Designing a minibinder against a Mesorhizobium DUF3606 protein

How can a small protein cover a helical surface that is both greasy and positively charged? On this DUF3606 domain-containing protein from Mesorhizobium sp., the site mixes nonpolar I35, F54, V57 and L60 with basic K34, K61 and K64. The starting binder has 86 residues and meets it with two helices. All structures and outcomes here are a model's predictions, and none is a laboratory measurement.

Target: MGMRGIKATGMDWENAYDPAEFAEKHGLTLGQAKIVLNSNGPSRHKCDMAAVAFRRVLDLKRQKAVLPSRSATEG

Starting binder: MEDLKKMSEKELDRLEDSILKALDPFFEATDKYEEWEAAAASGKGKKEFKRAKKILKRYNKIIIEAAPILVEIQKAKKELRAKASQ

The two are predicted to dock like this:
């Protein structure tokens, strides 16, 4: 009777990303990374897909904050 | 309907801005998450933190669905700019 291996039952949560590692991988703040990981469970694939979506939205938000109103604020 | 190819660049910008504006409170909250988590760990605002996590989880699902739409909006705007260059 050997060890059942964590991959066979509900002990697979240790395969989830570490929040700091995930934050660095995707360029998120630690808080953002924790939210994405908490929302998408232990699946690394789901978390990566969610992080990519998150990054696209963040990048666009940042881009629009800088580009479209370059000088309009003081007009 | 979201038929992006029929929209002008101004209409596309407005739709894009509407989506992003709706998500602004979420992104601001994500910047505060660690502070809220630490406060809850010390016993302050535990119910508020639990509720905030549920709301943030819902927004996370919305962002996942919104991202491809925003990509398509960007593509449509790029195509309009290319046509304006002809």
């Amino acid at each position: 009777m050997g060890m059942r291996g964590i991959k066979a039952t509900g002990m697979d949560w240790e395969n989830a990303y570490d929040p700091a590692e995930f934050a660095e991988k995707h360029g998120l703040t630690l808080g953002q990374a924790k939210i994405v990981l908490n929302s998408n469970g232990p699946s690394r694939h789901k978390c990566d897909m969610a992080a990519v979506a998150f990054r696209r939205v963040l990048d666009l938000k940042r881009q629009k904050a800088v580009l479209p109103s370059r000088s309009a604020t003081e007009g | 309907m979201e038929d992006l190819k029929k929209m002008s660049e101004k209409e596309l910008d407005r739709l894009e801005d509407s989506i992003l504006k709706a998500l602004d409170p979420f992104f601001e909250a994500t910047d505060k998450y660690e502070e809220w988590e630490a406060a809850a760990a010390s016993g302050k605002g535990k119910k508020e933190f639990k509720r905030a996590k549920k709301i943030l989880k819902r927004y996370n699902k919305i962002i996942i669905e919104a991202a491809p739409i925003l990509v398509e909006i960007q593509k449509a705007k790029k195509e309009l700019r290319a046509k304006a260059s002809q």

Each mutant is compared with the parent sequence, the best design so far. Residues belong to the binder unless marked as the target's.

1. Q: What does F27L do in helix 1? A: Predicted binding is essentially unchanged. Leucine keeps phenylalanine's contacts with target F54 and K61 but loses target V57 and L58. L23 now reaches that valine, perhaps compensating. The parent sequence stays.

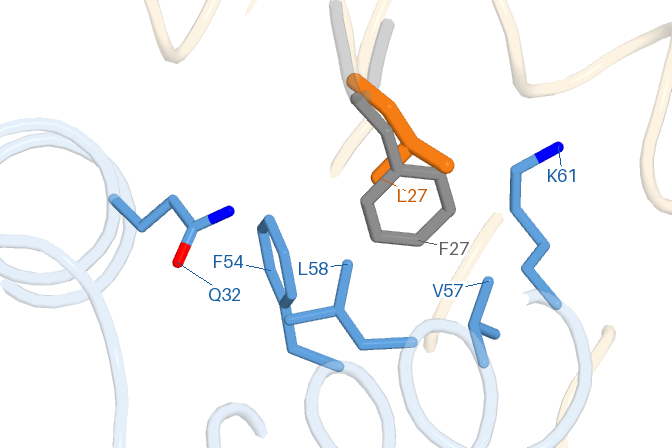
F27L beside target F54, V57, L58 and K61, with the old side chain gray, the new one orange and target residues blue. Only one of the repeated predictions is pictured each time, with dashes for its possible hydrogen bonds; a bond that most other predictions lack is treated as absent in the text.

2. Q: What about L56P, K57R, A67G and V71A in helix 2? A: Predicted binding is reduced. Positions 56 and 71 keep their partners, but R57 only grazes target S39, and G67 loosens its hold on target A53. Proline and glycine may also destabilize the helix.

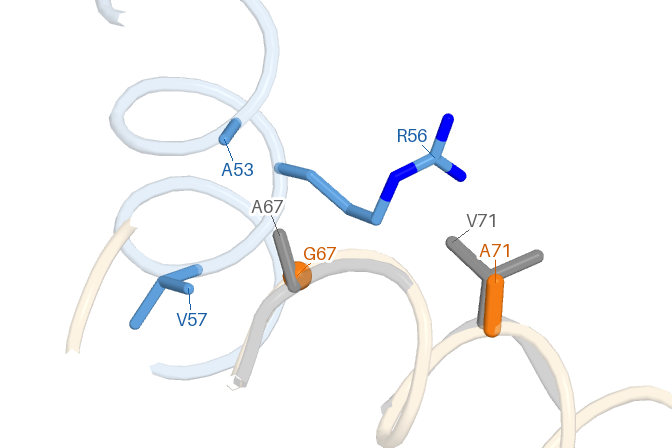
A67G and V71A near target A53, R56 and V57.

3. Q: How do F27K, D31Q, E34T and I64Y fare? A: Predicted binding is sharply reduced, and the binder cannot be placed reliably. F27 lay against target F54, V57 and L58, probably a poor setting for lysine's charge. The former contacts of E34 with target G31 and of I64 with target A50 could matter too.

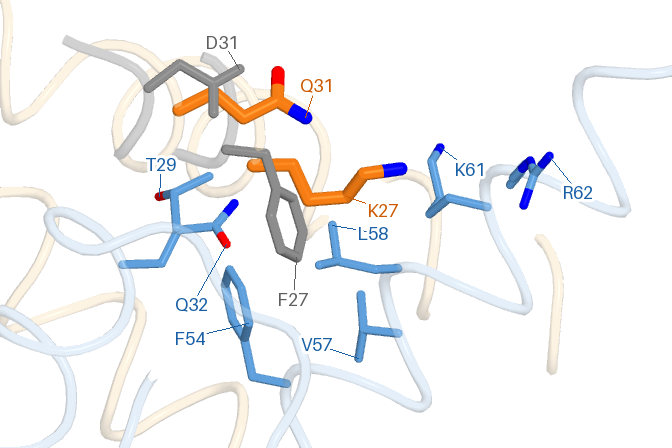
F27K and D31Q near target Q32, F54, L58 and K61.

4. Q: What follows from K46V in helix 2? A: Predicted binding holds about level. Neither residue makes lasting contact with the target, and the mutation is not kept.

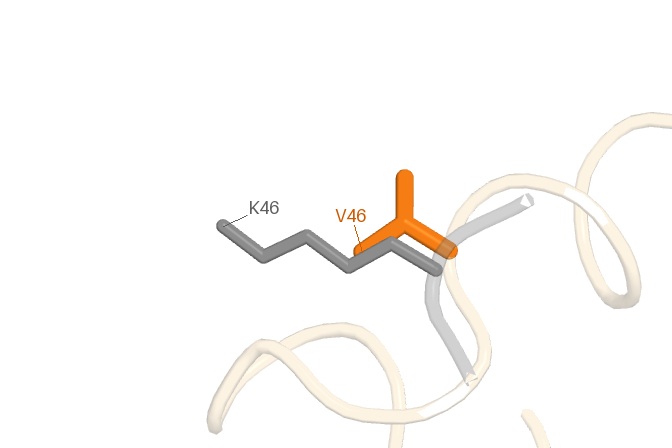
K46V, with no target residue close enough to draw.

5. Q: What happens with T30V, I62P, I63V and K78R? A: Predicted binding is improved, and this mutant becomes the parent sequence. Valine replaces threonine's hydroxyl with a methyl, which may better suit the adjacent target I35. V63 retains target F54 and V57, while positions 62 and 78 remain off the interface. E34 gains a hydrogen bond to target T29, though some nonpolar contacts lapse. No single mutation can be credited.

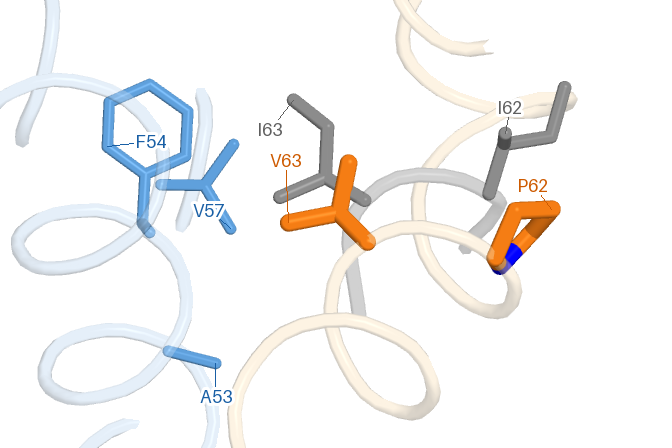
I63V and I62P near target A53, F54 and V57.

6. Q: What does A52I do in helix 2? A: It improves predicted binding and is carried forward. Neither side chain steadily touches the target, but E34 moves its hydrogen bond from target T29 to the backbone of target G31. The effect may be indirect, since no contact at position 52 explains it.

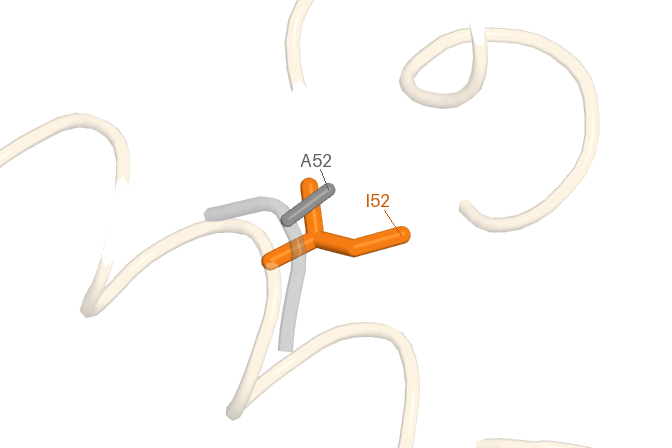
A52I, with no target residue close enough to draw.

7. Q: How about D17E, F27Y, V30I and R78W? A: The mutant shows reduced predicted binding. Y27 adds a hydrogen bond to the backbone of target V57, but E17 loses the salt bridge to target K64. The larger I30 trades target F54 for target Q32 and L58, and Y33 loses its hydrogen bond to target N38, suggesting that helix 1 shifts.

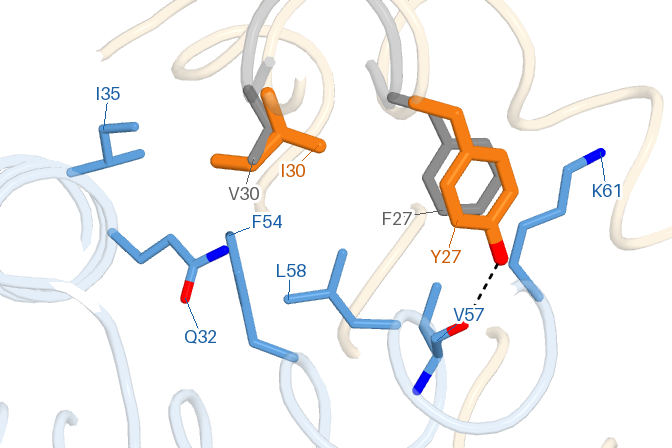
F27Y and V30I near target Q32, I35, F54 and V57.

8. Q: What comes of L20A, Y33L, E34D and E37D in helix 1? A: A large reduction in predicted binding. A20 no longer reaches target L60, and L33 gives up target K34, I35 and N38. D34 bonds to target T29 instead of G31, while D37 loses the salt bridge to target K34. Shorter side chains apparently cannot span the same gaps.

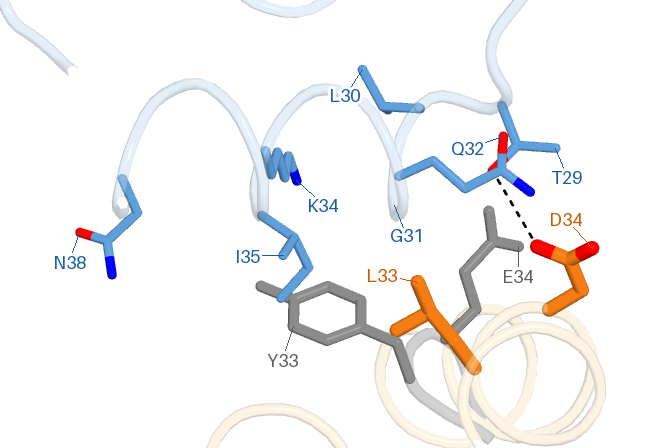
Y33L and E34D near target T29, G31, K34, I35 and N38.

9. Q: What is the effect of L70I in helix 2? A: Predicted binding stays much the same. Isoleucine keeps target L60 and adds target V57, so either nonpolar isomer seems to fit. The parent sequence retains leucine.

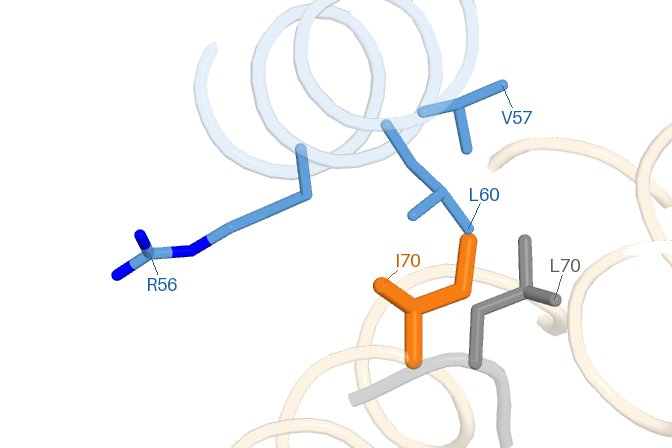
L70I beside target R56, V57 and L60.

10. Q: And E16Q in helix 1? A: Predicted binding is effectively unchanged. Glutamine still rests against target L60 and replaces the salt bridge to target K64 with a hydrogen bond. The charge seems dispensable, perhaps because D17 pairs with the same lysine. E16 stays.

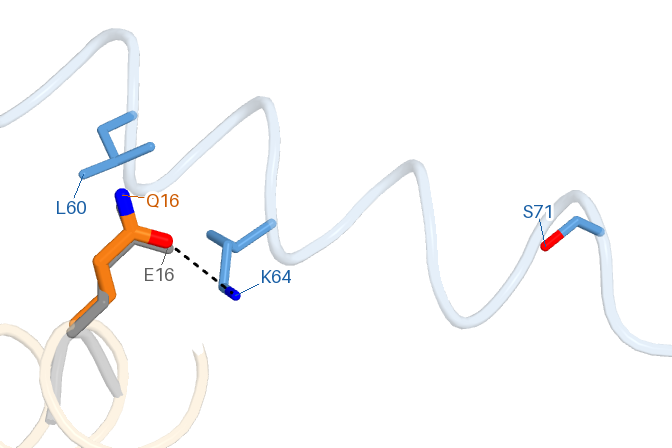
E16Q beside target L60 and K64.

11. Q: How do L23K, E34R, L56A and K57Y perform? A: Predicted binding is greatly reduced. R34 loses the backbone bond to target G31, and both it and K23 bring positive charge toward an already basic site. A56 still touches target I35. Y57 gains a hydrogen bond to target N38, but Y33 loses its own, and N60 loses its bond to target N40.

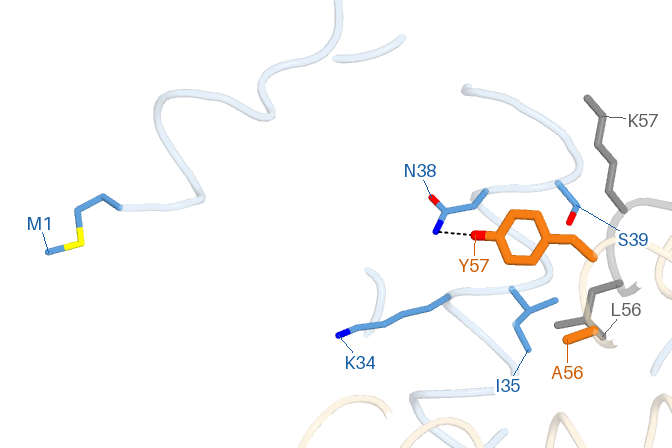
K57Y and L56A near target I35, N38 and S39.

12. Q: What results from L20E, L23I, N60L and L70F? A: Predicted binding is steeply reduced, with no dependable model of the complex. E20 puts charge where leucine met target L60, and leucine at 60 cannot make asparagine's hydrogen bond to target N40. Either could contribute, as could the added bulk at position 70.

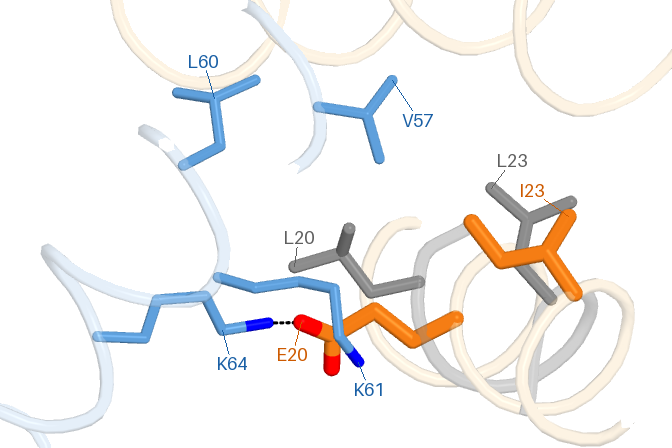
L20E and L23I near target V57, L60, K61 and K64.

13. Q: What about F26R, V30W, I64M and K77W? A: These leave predicted binding much reduced. R26 only brushes target F54, and the bulky W30 leaves target I35 for target Q32 and V36. M64 trades target A53 for M49. W77 removes a positive charge near target K64, but the salt bridge from E37 to target K34 disappears.

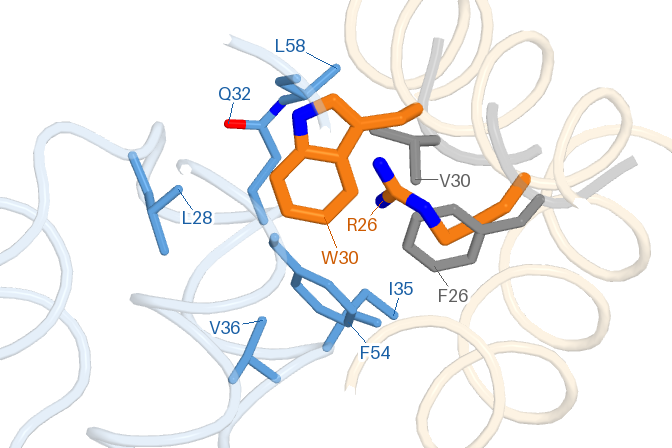
V30W and F26R near target Q32, I35, V36 and F54.

14. Q: What do E37L, L56F, A67L and L70M do? A: They reduce predicted binding substantially. Uncharged L37 cannot pair with target K34. F56, L67 and M70 each reach more target surface, yet Y33 and E34 lose their hydrogen bonds. Extra bulk on helix 2 may dislodge helix 1.

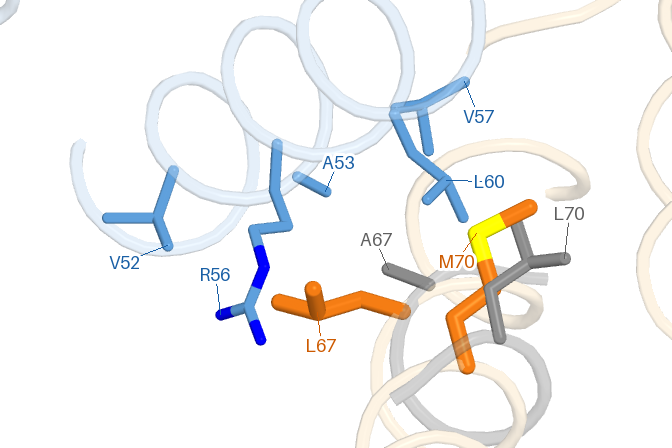
A67L and L70M near target A53, R56, V57 and L60.

15. Q: How does Y33H fare in helix 1? A: Predicted binding is reduced. Histidine keeps target G31 and I35 but loses target K34 and the hydrogen bond to target N38. E34's backbone bond also goes. Tyrosine's longer, hydroxyl-tipped side chain probably helps seat this end of the helix.

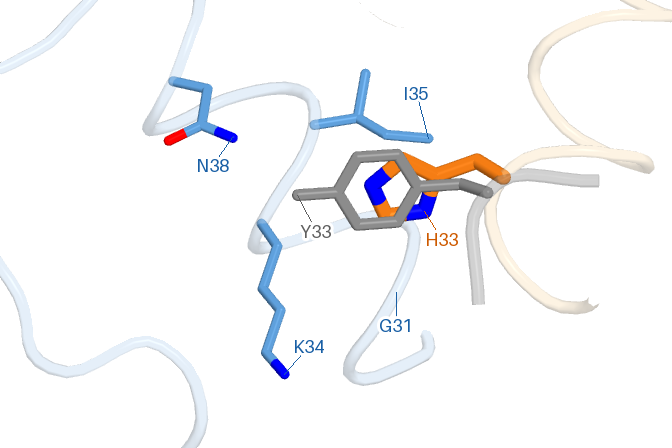
Y33H beside target G31, K34, I35 and N38.

16. Q: What happens with E16D, D24S, F27Y and V30M? A: Predicted binding is heavily reduced. D16 keeps its salt bridge but loses target L60, and S24 cannot pair with target K61. Y27 again bonds to the backbone of target V57, while M30 leaves target I35 and F54. Y33 loses target N38, as in the other mutants that enlarge position 30.

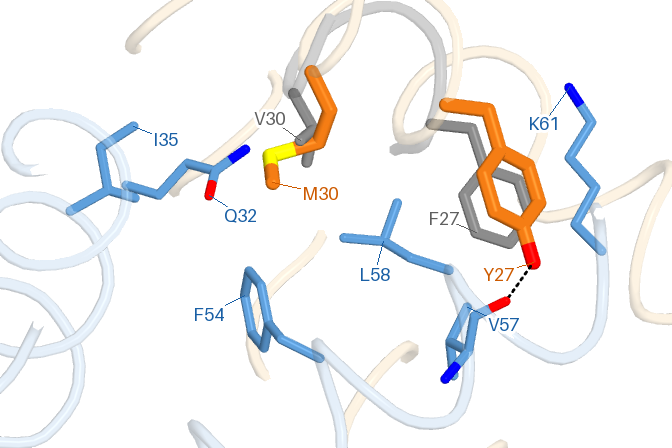
F27Y and V30M near target Q32, I35, F54, V57 and L58.

17. Q: What does F26I do in helix 1? A: The reduction in predicted binding is large. Phenylalanine lay against target F54, whereas isoleucine makes no lasting contact, and F27 picks up that partner instead. Being nonpolar seems insufficient here without the ring's reach and flat face.

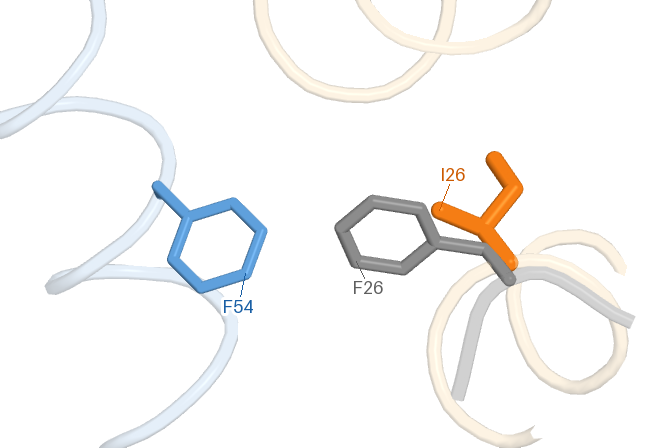
F26I beside target F54.

18. Q: How do E16N, D17S, E34K and N60P fare? A: Predicted binding is severely reduced, and the binder's position becomes uncertain. Both acids facing target K64 are gone, position 34 reverses its charge, and proline removes the side chain that bonded to target N40 and may bend helix 2. Their effects cannot be separated.

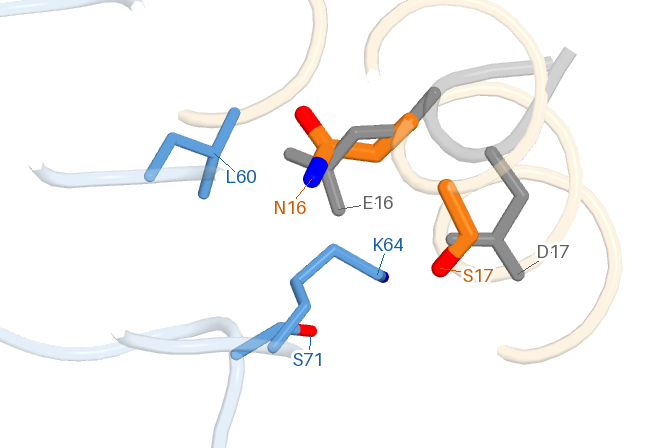
E16N and D17S near target L60 and K64, with the mutant laid onto the parent sequence's pose.

The best design is mutant 6, carrying T30V, A52I, I62P, I63V and K78R. Its predicted binding is greatly improved over the start, and its interface is modelled with confidence.

Final binder: MEDLKKMSEKELDRLEDSILKALDPFFEAVDKYEEWEAAAASGKGKKEFKRIKKILKRYNKPVIEAAPILVEIQKAKRELRAKASQ

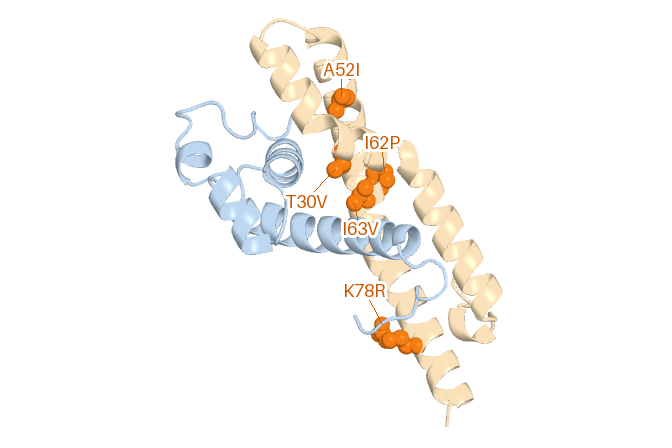
The final complex, with the target pale blue, the binder pale orange and side chains that differ from the start as orange spheres.

What does this target want? The predictions favor a nonpolar core, with F26 against target F54, a compact V30 against target I35, and L20, F27, V63 and L70 covering target V57 and L60. Leucine at 27 and isoleucine at 70 appear tolerable. Around this core, they favor Y33 bonding to target N38, E34 to the backbone of target G31, and N60 to target N40. The acids D17, D24 and E37 meet target K64, K61 and K34 respectively, while position 16 can be neutral glutamine.

Single mutations argue most directly for keeping F26, Y33 and I52, although the last makes no steady target contact. Less certainly, the combined mutants argue against charge in the core, bulk at 30, positive charge at 34, and removing the acids that face the target's lysines.